Nanobody design against a nuclear transport factor 2 family protein

The target is a nuclear transport factor 2 family protein from Actinomycetota.

Target sequence: MRSDDLKALREQVVRTHMQSENTQQFDETIGTFSHPYYELVATGEVFDGEQAVRDYYRASRAATPDQRNELIAMHSTDDAVIVEFWLRGTPAGSARGFECRMIAIFEFDGERIVSERVYWDRQTIRRQLLGT

Starting nanobody, numbered sequentially rather than by an antibody scheme: QVQLQESGGGLVQAGGSLRLSCAVSGISFNIRYMYWYRQAPGKQRELVAIIEDDIDTDYADSAKGRFTISRDNTKNTVYLQMDNLKPEDTAVYYCNAVKGVSVYWGQGTQVTVSS

The predicted pose of the binder on its target:
Amino acid sequence: MRSDDLKALREQVVRTHMQSENTQQFDETIGTFSHPYYELVATGEVFDGEQAVRDYYRASRAATPDQRNELIAMHSTDDAVIVEFWLRGTPAGSARGFECRMIAIFEFDGERIVSERVYWDRQTIRRQLLGT
Amino acid sequence: QVQLQESGGGLVQAGGSLRLSCAVSGISFNIRYMYWYRQAPGKQRELVAIIEDDIDTDYADSAKGRFTISRDNTKNTVYLQMDNLKPEDTAVYYCNAVKGVSVYWGQGTQVTVSS
């Protein structure tokens, strides 16, 4: 497969991954990984393996049932796809929601994701939930 | 497992003070993210105070300058010191903790501020 074709394929894999999160089709989300591996860089939490990542998706949506991502920009390198996106949600039972810009880095081996790590400004979410 | 028990609520006159406690019990007290919420009658639950990593604190505007969140790891307890209380602070106050994928809530303690 030519380099440009592989990048386009990987970008489509990432679009599928992000859309499946919005529709909560986590079997599809998990299926984009070769080995699910997910890092939350702002907190240092790592979820390694299918069950750990699935548990994270369930817990995240229990905490914020209306959570949605919205893609802003996508950039491909030889081994990774980097996305900028909005994450929005309203914690269950909360008077206030949040809206935060984020960066995710999807590292690839062939056509499958081998790790995802997510960066965000945690302080922005805290201030929005506090109403400050 | 981890359990949270609030105490220190009660009836107080406007201008008074109360200190709420949230006793944490379970396998270990290594929870990084602790919060106080409140729910007034007929209203949605609102976040009031945050403490992360022992010392990183923040507050809702309604609490800023009057409330102080703190923790004492030797007692496995998180506190909310509430000064200059107003009738609009009347609510059930809830302690909340997050560790990894686990979310814990206390049963709540009633605070009633009379004029």

All structures and effects of sequence changes described here are computed predictions, not measurements.

1. Asn30→Arg, in the binder's CDR1, leaves predicted binding about the same. Neither side chain holds a lasting contact with the target, so the added charge has no evident partner. Binder Asp61 comes to rest against target Thr132 elsewhere, but the starting design remains the current lead.

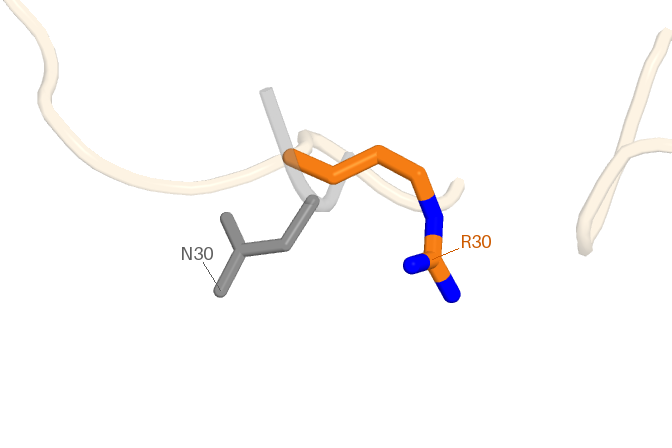
Asn30→Arg, with the old side chain in gray and the new in orange; target residues, blue in close-ups, are too distant to appear here. Here and below, any dashes link polar atoms that lie close in one sampled model; the discussion ignores those that don't recur across predictions.

2. Glu52→Trp, in CDR2, is predicted to weaken binding greatly. In the current lead, the glutamate forms salt bridges with Arg122 and Arg126 on a target helix and also lies against Arg126. The candidate has no reliable modelled pose, plausibly because a bulky, neutral ring replaces the acid that matches this positive patch.

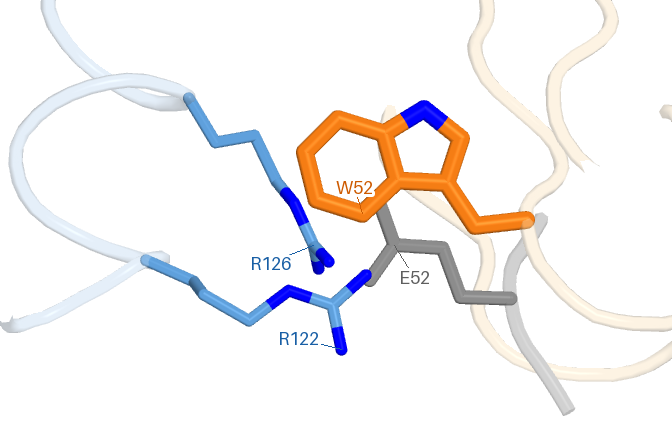
Glu52→Trp beside target Arg122 and Arg126.

3. Gly100→Arg, in CDR3, is predicted to strengthen binding. Glycine only grazes target Glu45, whereas arginine hydrogen-bonds to the backbone of target Val46 and rests against Phe47 on the same strand. This new hold seems to outweigh the loss of the hydrogen bond from binder Tyr35 to target Arg122. Binder Asp61 also meets target Thr132, and the candidate becomes the current lead.

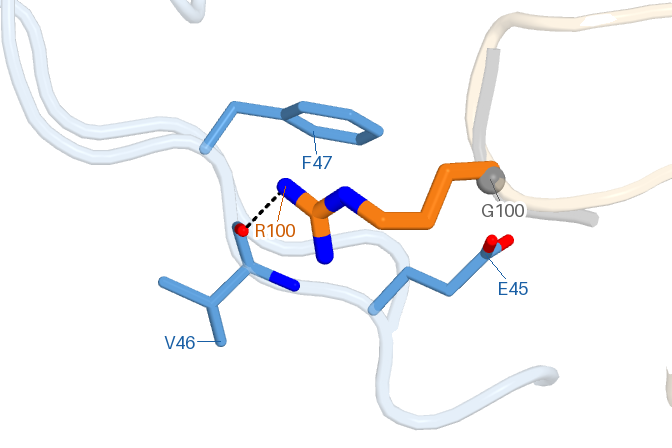
Gly100→Arg with target Glu45, Val46 and Phe47.

4. Tyr33→Phe, in CDR1, strengthens predicted binding and is carried forward. The ring sits against target Thr43 with or without its hydroxyl, and binder Ala60 gains contact with target Leu130. The site may prefer a less polar ring, although the local contacts do not explain the gain.

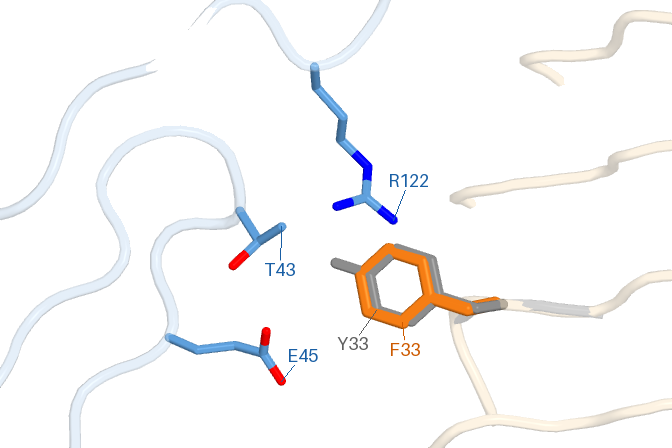
Tyr33→Phe near target Thr43, Glu45 and Arg122.

5. With Phe33→Leu, binding is predicted to weaken sharply. Leucine does not maintain the ring's contact with target Thr43. Binder Arg45 and Arg100 also lose their hydrogen bonds to the backbones of target Gly93 and Val46, respectively, and binder Glu52 no longer lies against target Arg126. Hydrophobicity alone appears insufficient here; a flat ring may help seat the wider interface. Phe33 stays.

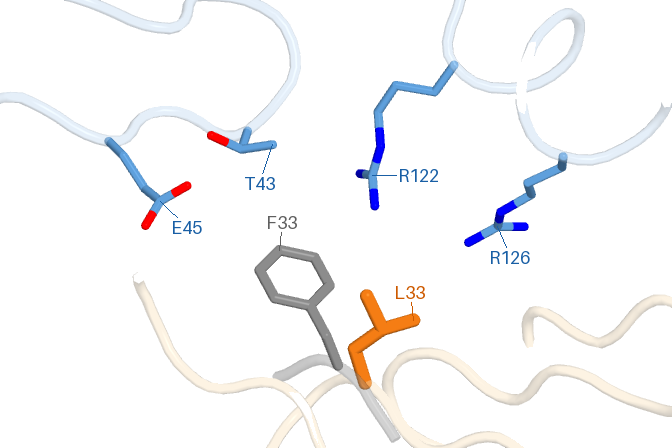
Phe33→Leu with target Thr43, Glu45, Arg122 and Arg126.

6. Arg32→Pro, in CDR1, brings a large predicted weakening and is dropped. Arginine hydrogen-bonds to the backbone of target Thr43, while proline finds no stable contact. Proline cannot donate a hydrogen bond and restricts loop shape, either of which could matter. A new hydrogen bond from the backbone of binder Arg100 to target Glu45 does not compensate.

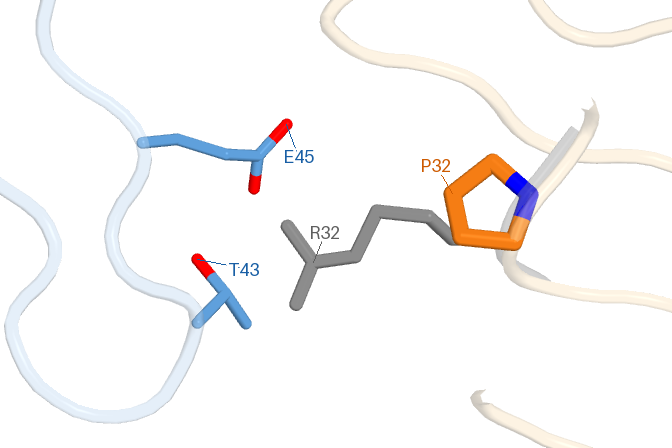
Arg32→Pro beside target Thr43 and Glu45.

7. Asp56→Gly, in CDR2, is expected to weaken binding substantially. The replacement removes a salt bridge with target Arg126 and puts nothing in its place. Together with candidate 2, this suggests that the target's arginines need acidic partners, though glycine may also loosen the loop. The current lead keeps Asp56.

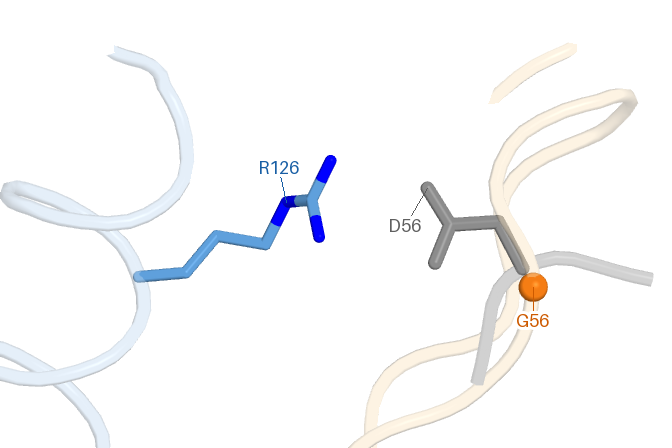
Asp56→Gly next to target Arg126.

8. Val101→Gly + Val103→Ser, both in CDR3, are predicted to strengthen binding, and the candidate becomes the current lead. Binder Val101 sits against target Phe47, Tyr56 and Ala59, while glycine only skims the target helix at Tyr56, Ala59, Ser60 and Ala63. Binder Ser103 brushes target Ala63, where valine has no lasting contact. The backbone of binder Arg100 gains a hydrogen bond to target Glu45, and binder Ala60 and Asp61 lose their contacts with target Leu130 and Thr132. Smaller side chains may let CDR3 settle better, but neither replacement can be credited alone.

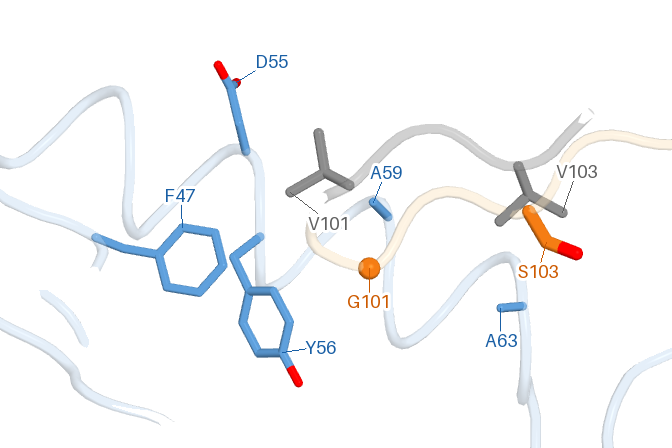
Val101→Gly + Val103→Ser with target Phe47, Asp55, Tyr56, Ala59 and Ala63.

9. Phe33→His weakens predicted binding and is not kept. In the current lead, phenylalanine lies against target Thr43 and Arg122, whereas histidine makes only glancing contact with Arg122. Binder Arg32 loses its hydrogen bond to target Thr43, and the bond from binder Tyr35 to target Arg122, present again in the current lead, also goes. A smaller, more polar ring apparently supports these neighbors less well.

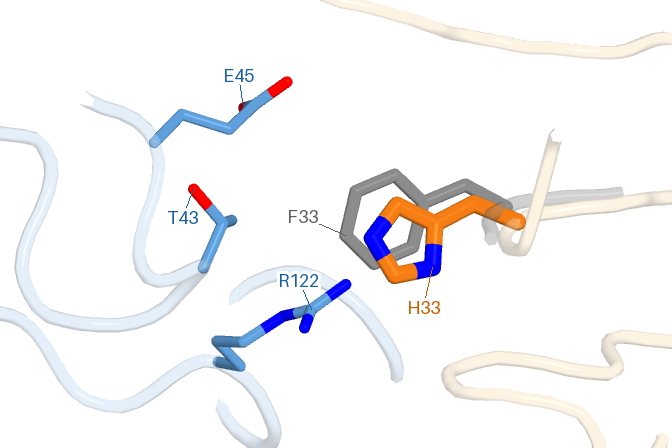
Phe33→His among target Thr43, Glu45 and Arg122.

10. Arg32→Gly + Arg100→Gly are predicted to weaken binding, so both arginines stay. Binder position 32 loses its hydrogen bond to target Thr43. Position 100 keeps its backbone bond to target Glu45 but gives up target Val46 and Phe47. Elsewhere, binder Tyr37 and Arg45 settle against target Ser94 and Gly93, and binder Asp58 forms a salt bridge with target Arg126, without offsetting the loss. Each replacement removes contacts, and their shares cannot be separated.

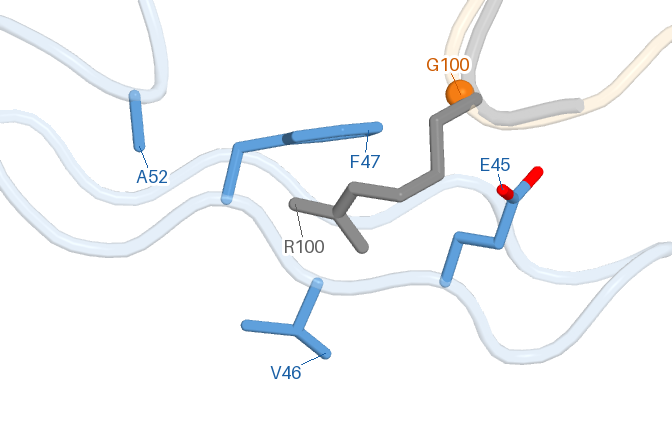
Arg100→Gly with target Glu45, Val46, Phe47 and Ala52.

11. Ser102→Trp, in CDR3, makes no appreciable difference to predicted binding. Serine just reaches target Ala59, while tryptophan hydrogen-bonds to target Asp55 and covers Asp55, Arg58 and Ala59 on that helix. Meanwhile, the backbone bond from binder Arg100 to target Glu45 disappears. The gains and the loss may cancel, and the replacement is not adopted despite its broader contact.

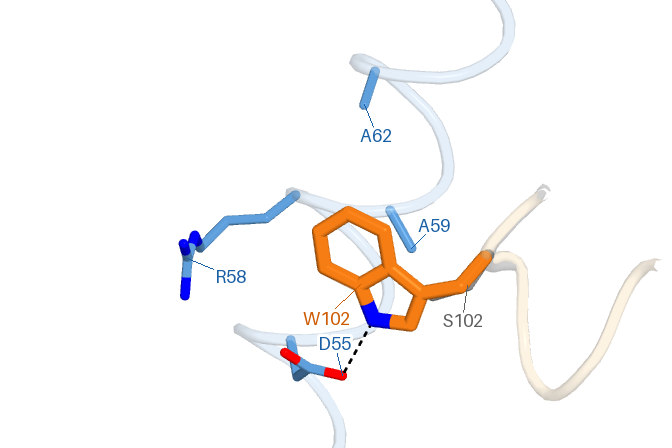
Ser102→Trp beside target Asp55, Arg58, Ala59 and Ala62.

12. For Tyr59→Phe + Gly101→Tyr, the prediction is weaker binding. Binder position 59, in CDR2, stays in marginal contact with target Leu130 and Thr132. Tyr101 replaces glycine's light touch with close contact against target Leu40, Tyr56, Ala59 and Ser60. Binder Asp61 meets target Thr132, but binder Arg100 loses its backbone bond to target Glu45. Bulk at 101 may displace CDR3, although this pair does not isolate the cause. Neither replacement is kept.

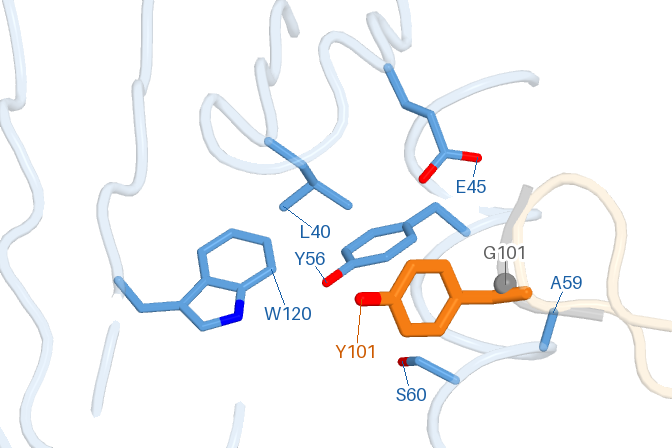
Gly101→Tyr with surrounding target residues, including Leu40, Tyr56, Ala59 and Ser60.

13. Arg100→Met leaves modelled binding essentially unchanged. Methionine retains the backbone hydrogen bond to target Glu45 and lies along target Glu45 and Phe47, but makes no bond to target Val46. A long, flexible side chain therefore seems to matter more here than positive charge or that particular bond. The current lead retains Arg100.

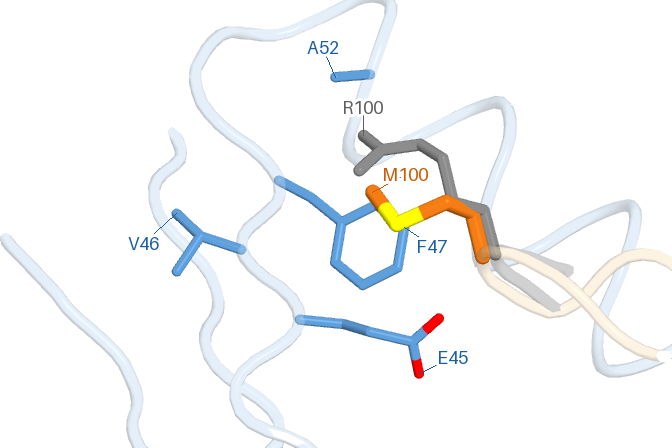
Arg100→Met near target Glu45, Val46, Phe47 and Ala52.

14. Gly101→Leu is predicted to weaken binding. Leucine presses against target Tyr56 and Ser60, which glycine only skims, and binder Asp61 gains contact with target Thr132. As a single replacement, it supports the inference from candidates 8 and 12 that a minimal residue fits best opposite this helix, even though larger ones touch it more. Gly101 stays.

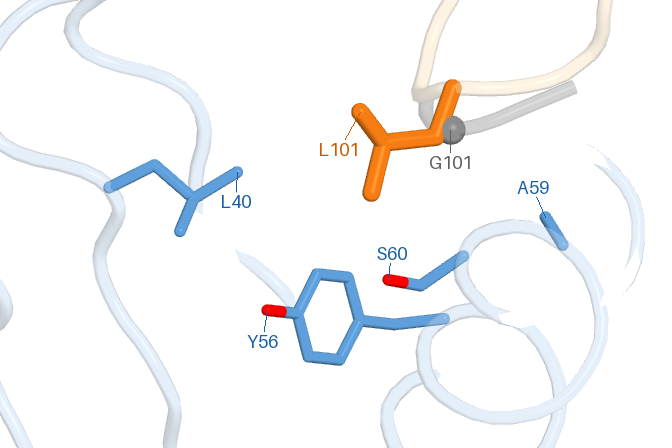
Gly101→Leu with target Leu40, Tyr56, Ala59 and Ser60.

15. Arg100→Ile weakens predicted binding by a wide margin and is set aside. Isoleucine rests against target Glu45 and Phe47, but the hydrogen bonds to target Glu45 and Val46 are gone, as is that from binder Tyr35 to target Arg122. Since methionine is tolerated, lost charge is an unlikely explanation. Isoleucine's branch next to the backbone may instead hinder the loop's fit along the target strand.

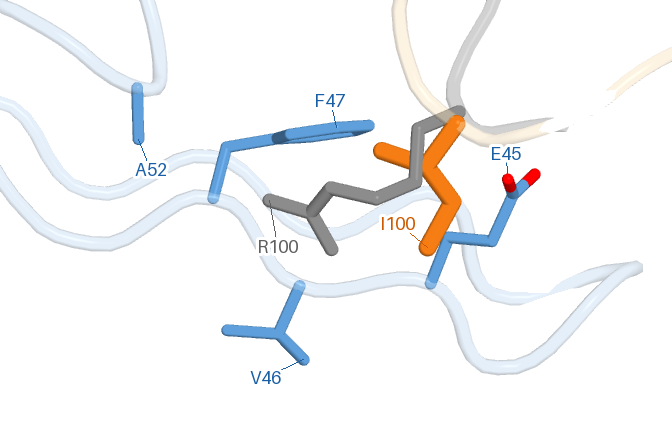
Arg100→Ile beside target Glu45, Val46, Phe47 and Ala52.

16. Arg32→Tyr + Tyr59→Gly are predicted to weaken binding severely and are dropped. In the current lead, binder Arg32 hydrogen-bonds to the backbone of target Thr43, and binder Tyr59 grazes target Leu130 and Thr132. The candidate cannot be placed reliably, so its contacts are unknown. Losing the arginine's bond or the tyrosine's support of the binder fold could each contribute.

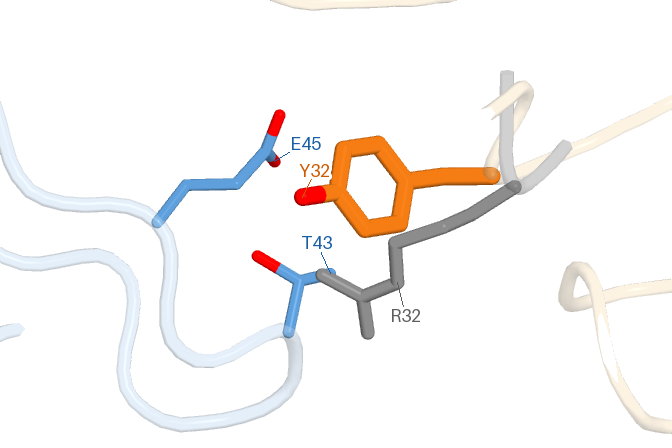
Arg32→Tyr, overlaid on the current lead's pose, with target Thr43 and Glu45.

17. With Tyr35→Trp + Thr57→Gly, predicted binding is far weaker, and the current lead stands. Binder Tyr35, in CDR1, hydrogen-bonds to target Arg122, while binder Thr57, in CDR2, lightly touches target Arg126. No dependable pose emerges for the candidate. The larger ring may crowd the interface, or glycine may destabilize CDR2, but these possibilities cannot be told apart.

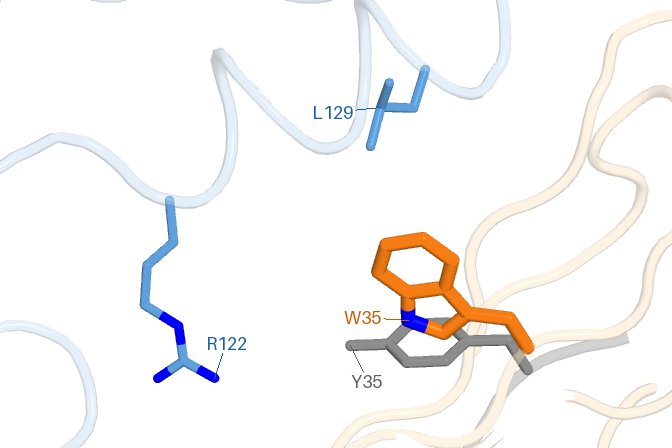
Tyr35→Trp with target Arg122 and Leu129.

18. Asp58→Gln + Tyr59→Phe, both in CDR2, are predicted to leave binding much as it is. Glutamine keeps the aspartate's contact with target Leu130 and adds hydrogen bonds to target Gln123 and Arg126. Binder position 59 still only brushes target Leu130 and Thr132, while binder Tyr37 and Arg45 move against target Ser94 and Gly93. The new hydrogen bonds may merely replace ones to water, and the pair is not carried forward.

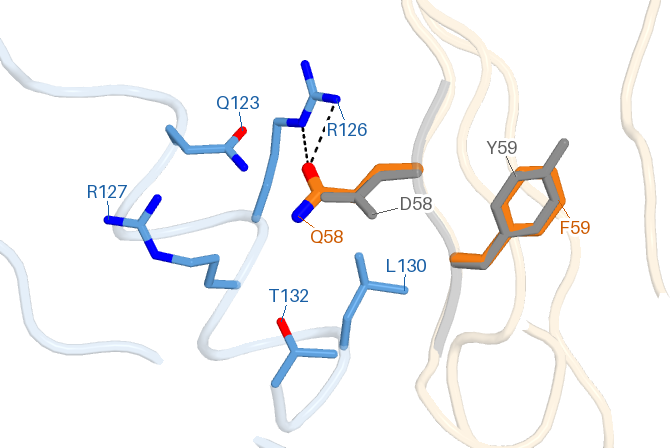
Asp58→Gln + Tyr59→Phe with target Gln123, Arg126, Arg127, Leu130 and Thr132.

The best design overall is candidate 8, which carries Tyr33→Phe + Gly100→Arg + Val101→Gly + Val103→Ser. Its interface is modelled with confidence, and it is predicted to bind much more strongly than the starting nanobody.

Final sequence: QVQLQESGGGLVQAGGSLRLSCAVSGISFNIRFMYWYRQAPGKQRELVAIIEDDIDTDYADSAKGRFTISRDNTKNTVYLQMDNLKPEDTAVYYCNAVKRGSSYWGQGTQVTVSS

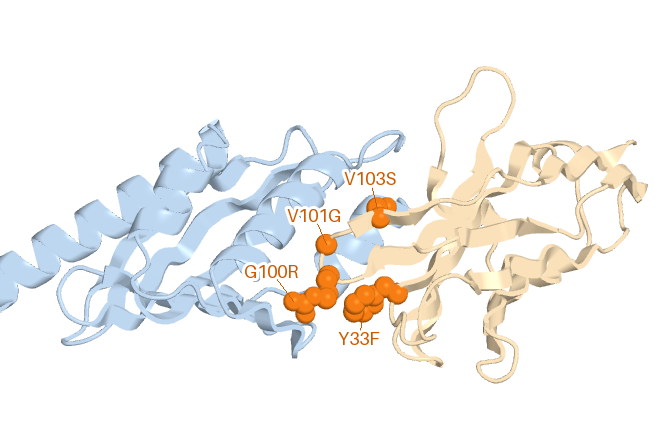
The final complex, with the target in pale blue, the binder in pale orange and side chains that differ from the start as orange spheres.

Against this target, the predictions favor acidic side chains at binder positions 52 and 56, facing target Arg122 and Arg126. In CDR1 they favor Arg32, which bonds to the backbone of target Thr43, and phenylalanine at 33 over tyrosine, histidine or leucine. Binder Tyr35 supplies a further hydrogen bond to target Arg122. In CDR3 they favor a long side chain without an early branch at 100, arginine or methionine, lying against target Phe47, followed by glycine at 101. Ser103 accompanies that glycine, but its own contribution is unknown.

The modelled interface also includes binder Leu47, Ile50 and Asp58 around target Leu130, and binder framework residues Gln44 and Arg45 at target Ala95. Of these, only position 58 is varied, and it tolerates glutamine alongside Phe59.

The predictions argue against removing the acids at binder positions 52 and 56, replacing Arg32, giving up the phenyl ring at 33, or placing isoleucine at 100 or bulk at 101. Extra contacts from positions 58 and 102 bring no clear predicted gain, so preserving charge pairing and loop fit appears more useful than simply touching more of the target.